Side-chain swaps in an antibody against a RelE/ParE family toxin

The target is a type II toxin-antitoxin system RelE/ParE family toxin from Chryseobacterium: MQERQAVVISEDVLDYLAELSYVLFKNGYFDYFENALNYVDDIYNDIFRYIYIAKRIKVHAKHRDFGDFYFVIKTNRRTAWHIYFIEKDKIYYITKILNNHLETARFLNM

The starting antibody Fv, numbered sequentially along each chain, is: VH: QVQLVQSGAEVKKPGASVKVSCKASGYSIFFFRTHWVRQAPGQGLEWIGEFSQSRGKTNYNEKFKSKATMTVDTSTNTAYMELSSLRSEDTAVYYCASLLALSPKQLSAYWGQGTLVTVSS VL: DIQMTQSPSSLSASVGDRVTITCSASSSSNRYYWYQQKPGKAPKLLIYDASNLASGVPSRFSGSGSGTDYTFTISSLQPEDIATYYCQQRKNGLGTFGQGTKVEIK

Computed backbone of the complex, before any changes:
Amino acid sequence: MQERQAVVISEDVLDYLAELSYVLFKNGYFDYFENALNYVDDIYNDIFRYIYIAKRIKVHAKHRDFGDFYFVIKTNRRTAWHIYFIEKDKIYYITKILNNHLETARFLNM
Amino acid sequence: QVQLVQSGAEVKKPGASVKVSCKASGYSIFFFRTHWVRQAPGQGLEWIGEFSQSRGKTNYNEKFKSKATMTVDTSTNTAYMELSSLRSEDTAVYYCASLLALSPKQLSAYWGQGTLVTVSS
Amino acid sequence: DIQMTQSPSSLSASVGDRVTITCSASSSSNRYYWYQQKPGKAPKLLIYDASNLASGVPSRFSGSGSGTDYTFTISSLQPEDIATYYCQQRKNGLGTFGQGTKVEIK
């Protein structure tokens, strides 16, 4: 049996997810804030499940500051979330999250 | 597992500088935010600021913008805070801290043990 | 600049009592944190984002509120809960602490 590596989520990703709930509700993607919270909570929970089973993709050299690899969580047919991470000393560090429609700077700064 | 270990107590004269270190283990300080907080004797907590190397973001409490400088050394996995032009009212315990989520419902804050900086003539 | 008001500054209660501490800010946010600090020790996170328990924190601790007004509650005060409690608001990259509430047992 293989021991599963620990997963550590950075405060920057936690802040992103917290703000994401508000932005999705404010911009009308959900009629109720609770529904936006549940959507984001599902993404958060899926990080801890899918990091062990999803295909890891090497991060392009121009984005090394995001992390070493990413994997994809699809929440519907149109939306996929890119979850960036590094692996060090048998620990996965979740460092950045982007969706396939937005870059990090534009999503949170817009 | 996750641990923050700070440098030892310092005694300084007014006008001097001090550099407090905070060595992290169990996570990579480059990708994780470090907070600095102080507490003067008998007083409450004051947030000094936060630093994130990977995002290139530094946020200071306005009170400390000209007093404190925060940096990290990723090769030693150590955060630093330098206080300049020390005055007696800078006498305090200085803490580093980091917030990490290790499971879906388990956010944890990890604090260094504190570093007493005493400024006296 | 965020101005924070934490109330009361101190309180004294019996074991088993319900204890309530409030925190109000000049600016709205749901990013409220509550910390416990015992003498000579670093603070300990109890509540994050207004209402979520931090890892390993007993369920007698809770948080609630919205907008600018937030409440921290100990449902049944225990002897080990003697401490000073701080709220903190996180907004726009800033983390402002309240003044603290010293809790004693009588």

All structures and binding effects here are computed rather than measured, and they may be mistaken.

What does heavy His35Arg + Ser52Leu + Ser103Glu do to the starting design, the first baseline?

Result: Predicted binding is essentially unchanged, so the baseline stays. In CDR-H1, Arg35 replaces histidine's hydrogen bond to target Glu11 with a salt bridge, but heavy Arg33 loses its bridge to target Asp12, perhaps cancelling any gain. Position 52 still only grazes that aspartate. Glu103 keeps the hydrogen bond to target Tyr44, which uses the binder's backbone.

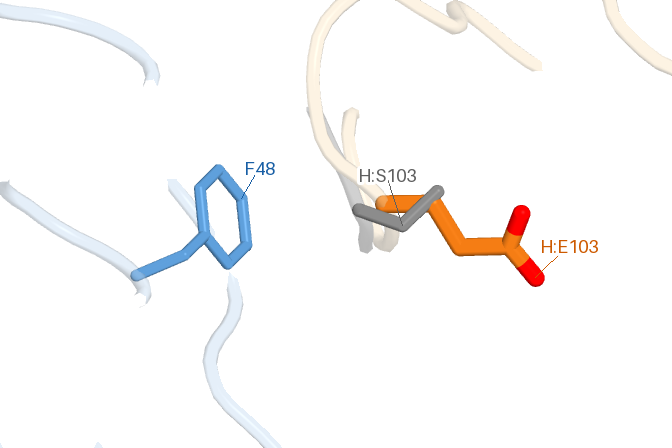
Heavy Ser103Glu near target Phe48, with the old side chain gray, the new one orange and target residues blue. In every panel, a dashed line is a polar contact in that particular model; the text follows the consensus of the predictions, so the two can differ.

How does heavy Tyr27Glu + Phe31Gly + Ser52Ala fare?

Result: The predicted effect is negative. Phe31 in CDR-H1 rests against target Gly67, Ile86 and Thr95, whereas glycine makes no lasting contact. Glu27 still reaches target Tyr93 and adds Ile91, while Ala52 remains peripheral. Losing the ring's largely nonpolar packing is the likeliest cost.

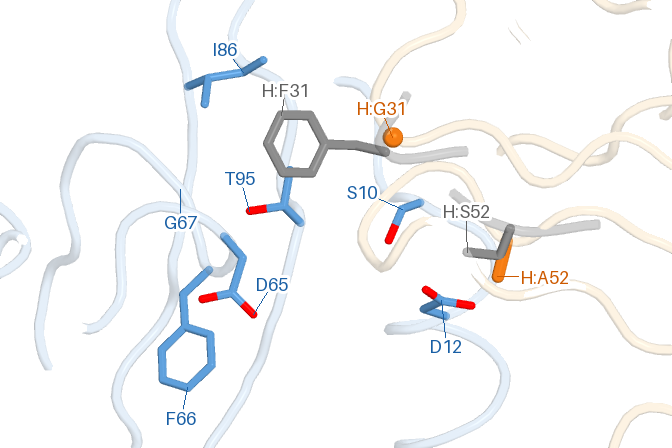
Heavy Phe31Gly + Ser52Ala with target Asp12, Gly67, Ile86, Thr95 and nearby residues.

What about heavy Ser54Asp + Pro104Leu?

Result: This design is predicted to bind worse. In CDR-H2, Asp54 brings a negative charge close to target Asp12, which probably repels it. In CDR-H3, Leu104 lacks proline's contact with target Phe48, and neighboring Ser103 shifts its hydrogen bonding from target Tyr44 to Val7. Either swap could be responsible.

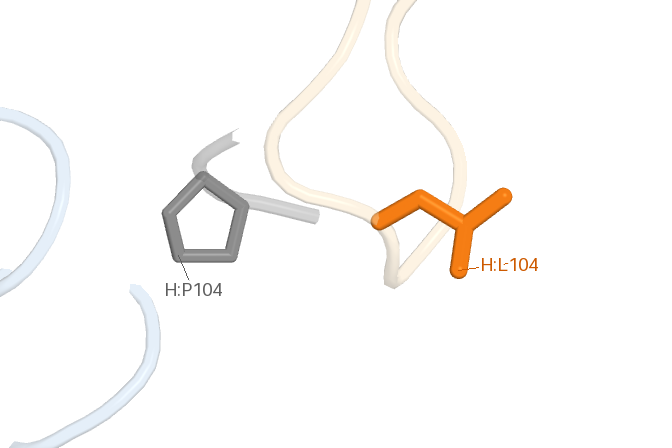
Heavy Pro104Leu, with the old binder laid onto the new pose and no target residue close enough to draw.

What happens with heavy Phe32Tyr + Pro104Leu + Leu107Phe?

Result: Predicted binding is weaker. Tyr32 in CDR-H1 retains the packing on target Val8, Ile9, Ser10 and Tyr93 and adds a hydrogen bond to Val8's backbone. Leu104 lies against target Tyr44, Asn45 and Phe48, and Phe107 stays on target Leu14. These contacts do not explain the decline, though removing proline may loosen CDR-H3.

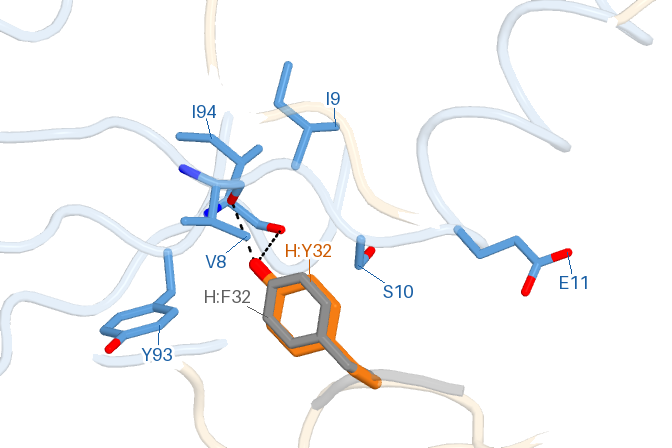
Heavy Phe32Tyr with target Val8 through Glu11, Tyr93 and Ile94.

How does CDR-H3 respond to heavy Leu99Tyr + Ser103Thr + Lys105Gly?

Result: The prediction is level with the baseline. Tyr99 touches target Glu11 as leucine does, and Thr103 preserves the backbone bond to target Tyr44. Lys105 only skims the target, which may be why glycine can replace it. Heavy Leu107 leaves target Leu14 at no evident cost.

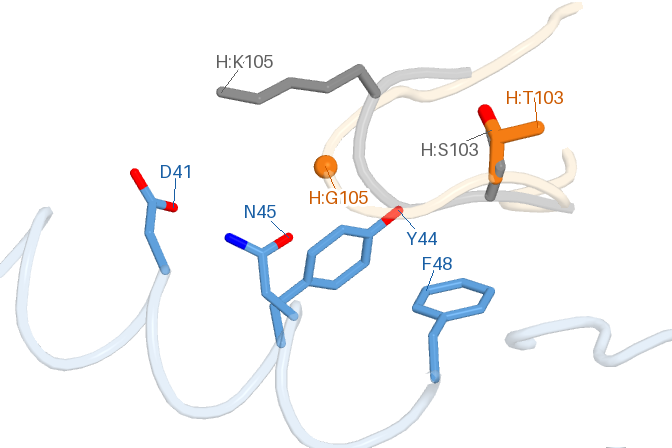
Heavy Ser103Thr + Lys105Gly with target Asp41, Tyr44, Asn45 and Phe48.

What comes of heavy Leu100Phe + Ser103Thr, in the same loop?

Result: The predicted effect is neutral. Leucine and phenylalanine both offer a nonpolar surface to target Val8, and the larger ring finds no new partner. Thr103 again bonds to target Tyr44, while heavy Phe32 loses touch with target Ile9.

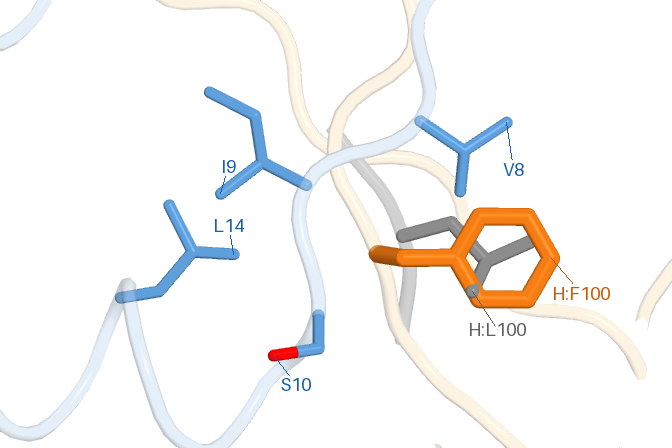
Heavy Leu100Phe with target Val8, Ile9, Ser10 and Leu14.

What is the effect of heavy Ser28Arg + Phe32Tyr + Ser54Gly?

Result: Predicted binding is much weaker. Both serines sit at the fringe of the baseline interface, while Phe32 lies on the target's Val8 to Ser10 strand. The variant cannot be placed reliably on the target, so contacts offer no explanation. Tyr32 is a suspect, since it also appears in an earlier setback.

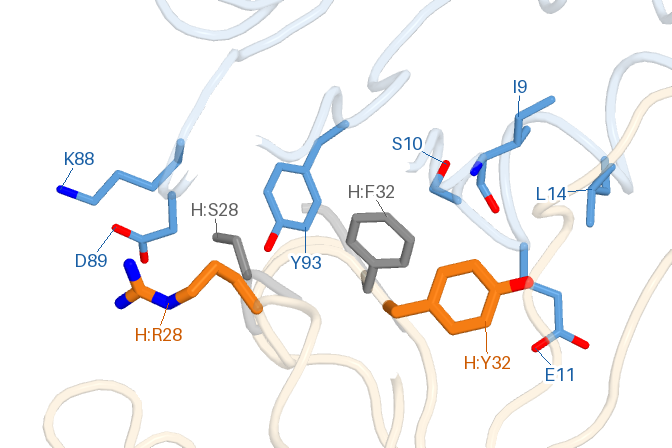
Heavy Ser28Arg + Phe32Tyr with target Ile9, Ser10, Lys88, Asp89, Tyr93 and nearby residues.

Where does heavy Arg33Lys + Leu99Tyr + Ala101Val lead?

Result: It is predicted to bind about as well as the baseline. Arg33 in CDR-H1 forms salt bridges with target Glu11, Asp12 and Asp15. Lysine bridges only to Asp15, but keeps a positive charge in this acidic patch. Tyr99 stays on target Glu11. Val101 gives up target Tyr44 while retaining Leu14 and the backbone-to-backbone hydrogen bond with Ile9.

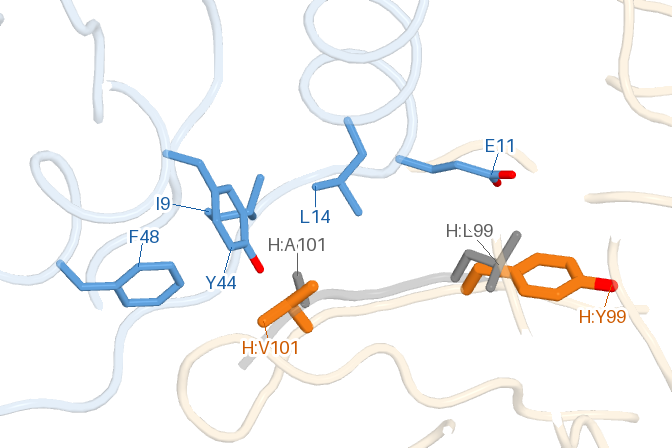
Heavy Leu99Tyr + Ala101Val with target Ile9, Glu11, Leu14, Tyr44 and Phe48.

What does heavy Ala101Val + Leu102Asn do in CDR-H3?

Result: Predicted binding holds steady. Val101 again pairs its backbone with target Ile9 and now presses against that residue as well as Leu14. Polar Asn102 largely abandons leucine's contact with target Val8, and heavy Ser103 loses its bond to target Tyr44. Those contacts appear dispensable here.

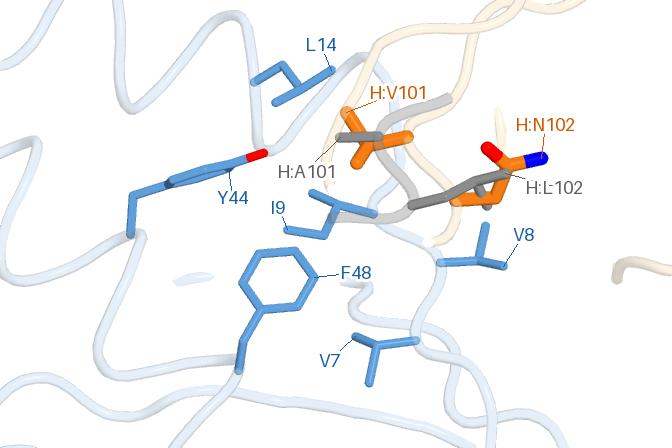
Heavy Ala101Val + Leu102Asn with target Val7 through Ile9, Leu14, Tyr44 and Phe48.

How about heavy Arg55Ala + Leu99Phe?

Result: There is no clear change in predicted binding. Arg55 in CDR-H2 touches target Asp12 but also lies near the like charge of target Lys96. Alanine removes that repulsion and most of the contact, while heavy Lys57 forms a salt bridge to Asp12, possibly compensating. Phe99 remains against target Glu11.

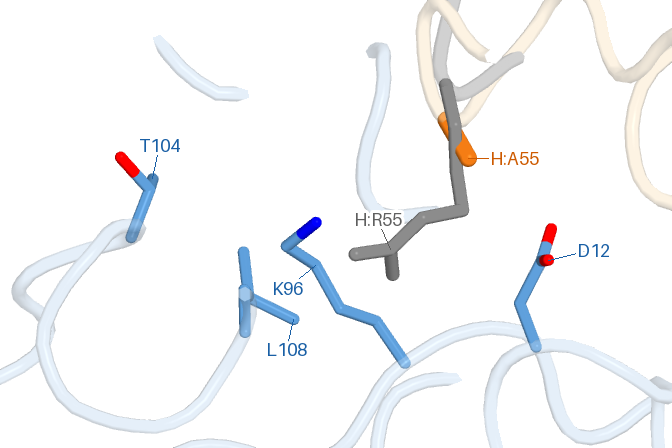
Heavy Arg55Ala with target Asp12, Lys96, Thr104 and Leu108.

What follows from heavy Ser28Thr + Arg33Lys + light Ala54Ser?

Result: The predicted effect is again neutral, and the starting design remains the baseline. Thr28 gains contact with target Ile86. Lys33 bridges to target Asp12 and Asp15, suggesting that either basic side chain can serve. Light position 54, in CDR-L2, has no lasting target contact before or after.

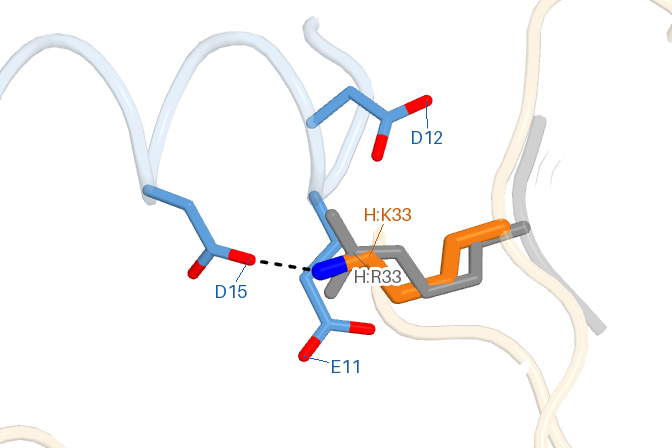
Heavy Arg33Lys with target Glu11, Asp12 and Asp15.

What happens with heavy Gly26Ala + Phe32Tyr + Ala101Pro?

Result: The predicted effect is strongly negative, and no dependable bound arrangement emerges. Gly26 only grazes target Ile91 and Tyr93 in the baseline, but Ala101 pairs its backbone with target Ile9. Proline has no amide hydrogen and restricts the backbone, so it could disrupt a pairing that valine preserves. Tyr32 is also present, leaving the cause uncertain.

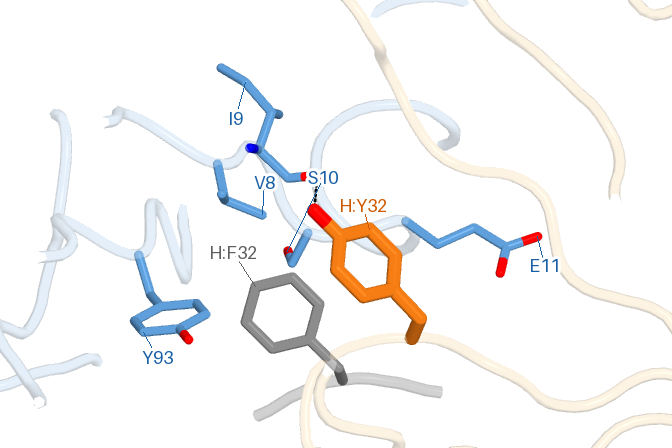
Heavy Phe32Tyr with target Val8 through Glu11 and Tyr93.

How does heavy Ser54Phe + Arg55Lys fare in CDR-H2?

Result: Predicted binding is stronger, and this becomes the baseline. Where serine only brushes target Asp65, Phe54 packs against target Ile86 and Thr95, the surface that heavy Phe31 also uses. Lys55 stays on target Asp12 and adds a hydrogen bond to Thr95's backbone, though it remains near target Lys96. Added nonpolar packing and the new bond may both help.

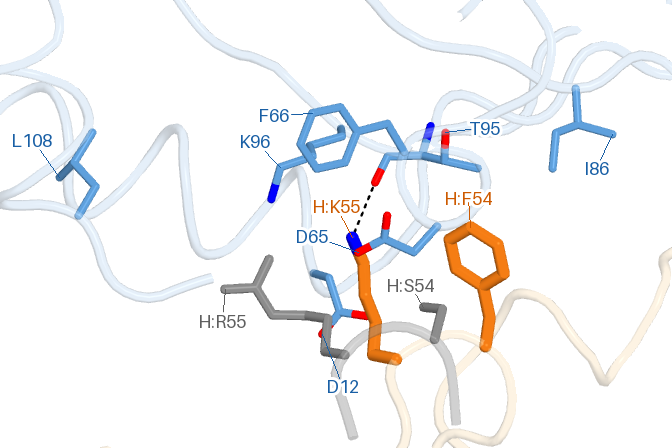
Heavy Ser54Phe + Arg55Lys with target Asp12, Asp65, Ile86, Thr95, Lys96 and nearby residues.

On this baseline, what does heavy Phe32Tyr + Leu102Tyr do?

Result: The variant is predicted to bind worse and is set aside. Tyr32 hydrogen-bonds to the backbone of target Ile9 but loses target Tyr93, while Tyr102 keeps leucine's contact with target Val8. Every trial containing Tyr32 has fallen short, hinting that it crowds this strand, although it is never tested alone.

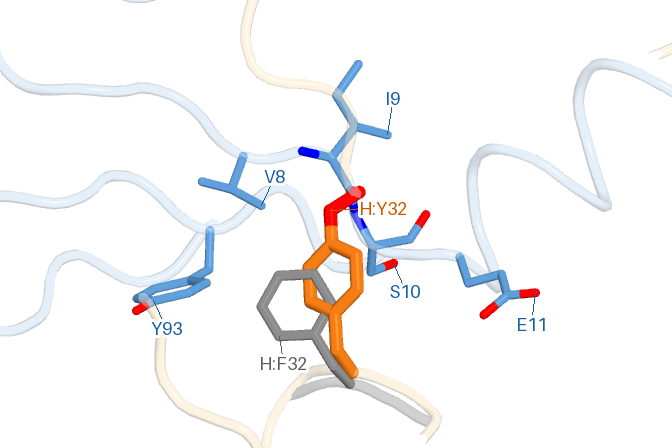
Heavy Phe32Tyr beside target Val8, Ile9, Ser10, Glu11 and Tyr93.

What is the outcome of heavy Ser28Arg + Phe32Gly + Leu99Met?

Result: Predicted binding is much stronger, and these swaps are kept. Arg28 retains the backbone bond and packing that serine makes with target Tyr93 in this baseline, and adds contact with target Lys88 and a salt bridge to Asp89. Gly32 gives up the ring's packing on target Val8, Ser10 and Tyr93. Meanwhile, Met99 gains a backbone-to-backbone bond with target Glu11, heavy Phe31 bonds through its backbone to target Ser10, and heavy Ser52 bonds to target Asp12.

Removing the ring may let the loops settle closer, even though heavy Phe54 slips off target Ile86. No swap can take sole credit, and Arg28 also features in a sharp predicted decline alongside Tyr32 and Gly54.

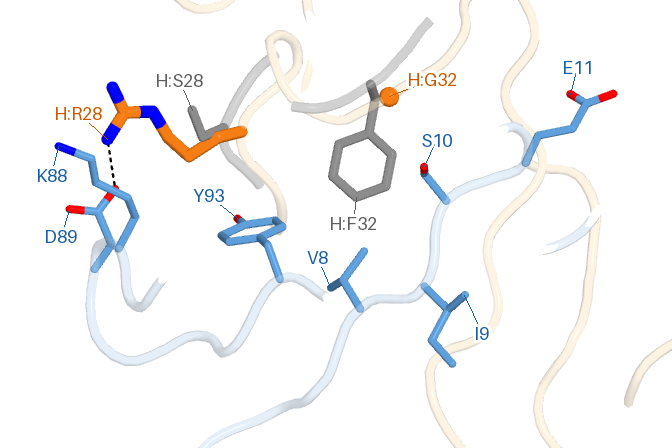
Heavy Ser28Arg + Phe32Gly with target Val8 through Glu11, Lys88, Asp89 and Tyr93.

The best design overall carries heavy Ser28Arg + Phe32Gly + Ser54Phe + Arg55Lys + Leu99Met and is predicted to bind far better than the start: VH: QVQLVQSGAEVKKPGASVKVSCKASGYRIFFGRTHWVRQAPGQGLEWIGEFSQFKGKTNYNEKFKSKATMTVDTSTNTAYMELSSLRSEDTAVYYCASMLALSPKQLSAYWGQGTLVTVSS VL: DIQMTQSPSSLSASVGDRVTITCSASSSSNRYYWYQQKPGKAPKLLIYDASNLASGVPSRFSGSGSGTDYTFTISSLQPEDIATYYCQQRKNGLGTFGQGTKVEIK

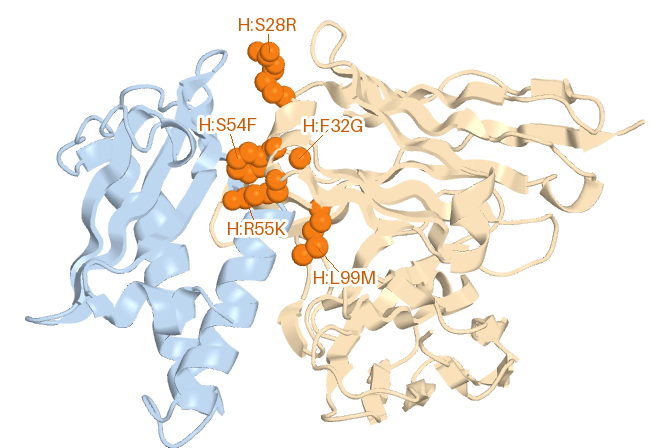
The final complex, with the target pale blue, the binder pale orange and side chains that differ from the start as orange spheres.

What does this target want from a binder?

The predictions favor positive and hydrogen-bonding side chains around the target's acidic Glu11, Asp12 and Asp15. Heavy Arg33 (or lysine), His35, Ser52 and Lys57 supply these, along with light Arg31 and Arg90. They also favor aromatic rings at heavy 31 and 54, over the target's Ile86 and Thr95 surface, and lysine at heavy 55 reaching Thr95's backbone.

Along target Ile9 to Glu11, backbone pairing seems to matter more than bulk. The favored combination has glycine at heavy 32, methionine at 99 and alanine at 101, with arginine at 28 reaching target Asp89. Heavy 100, 102 and 103 tolerate some variety, while Pro104 is best left against target Phe48.

The predictions argue against glycine at heavy 31, tyrosine at 32, aspartate or glycine at 54, proline at 101 and leucine at 104. Each was tried only alongside other swaps, so these warnings are inferences.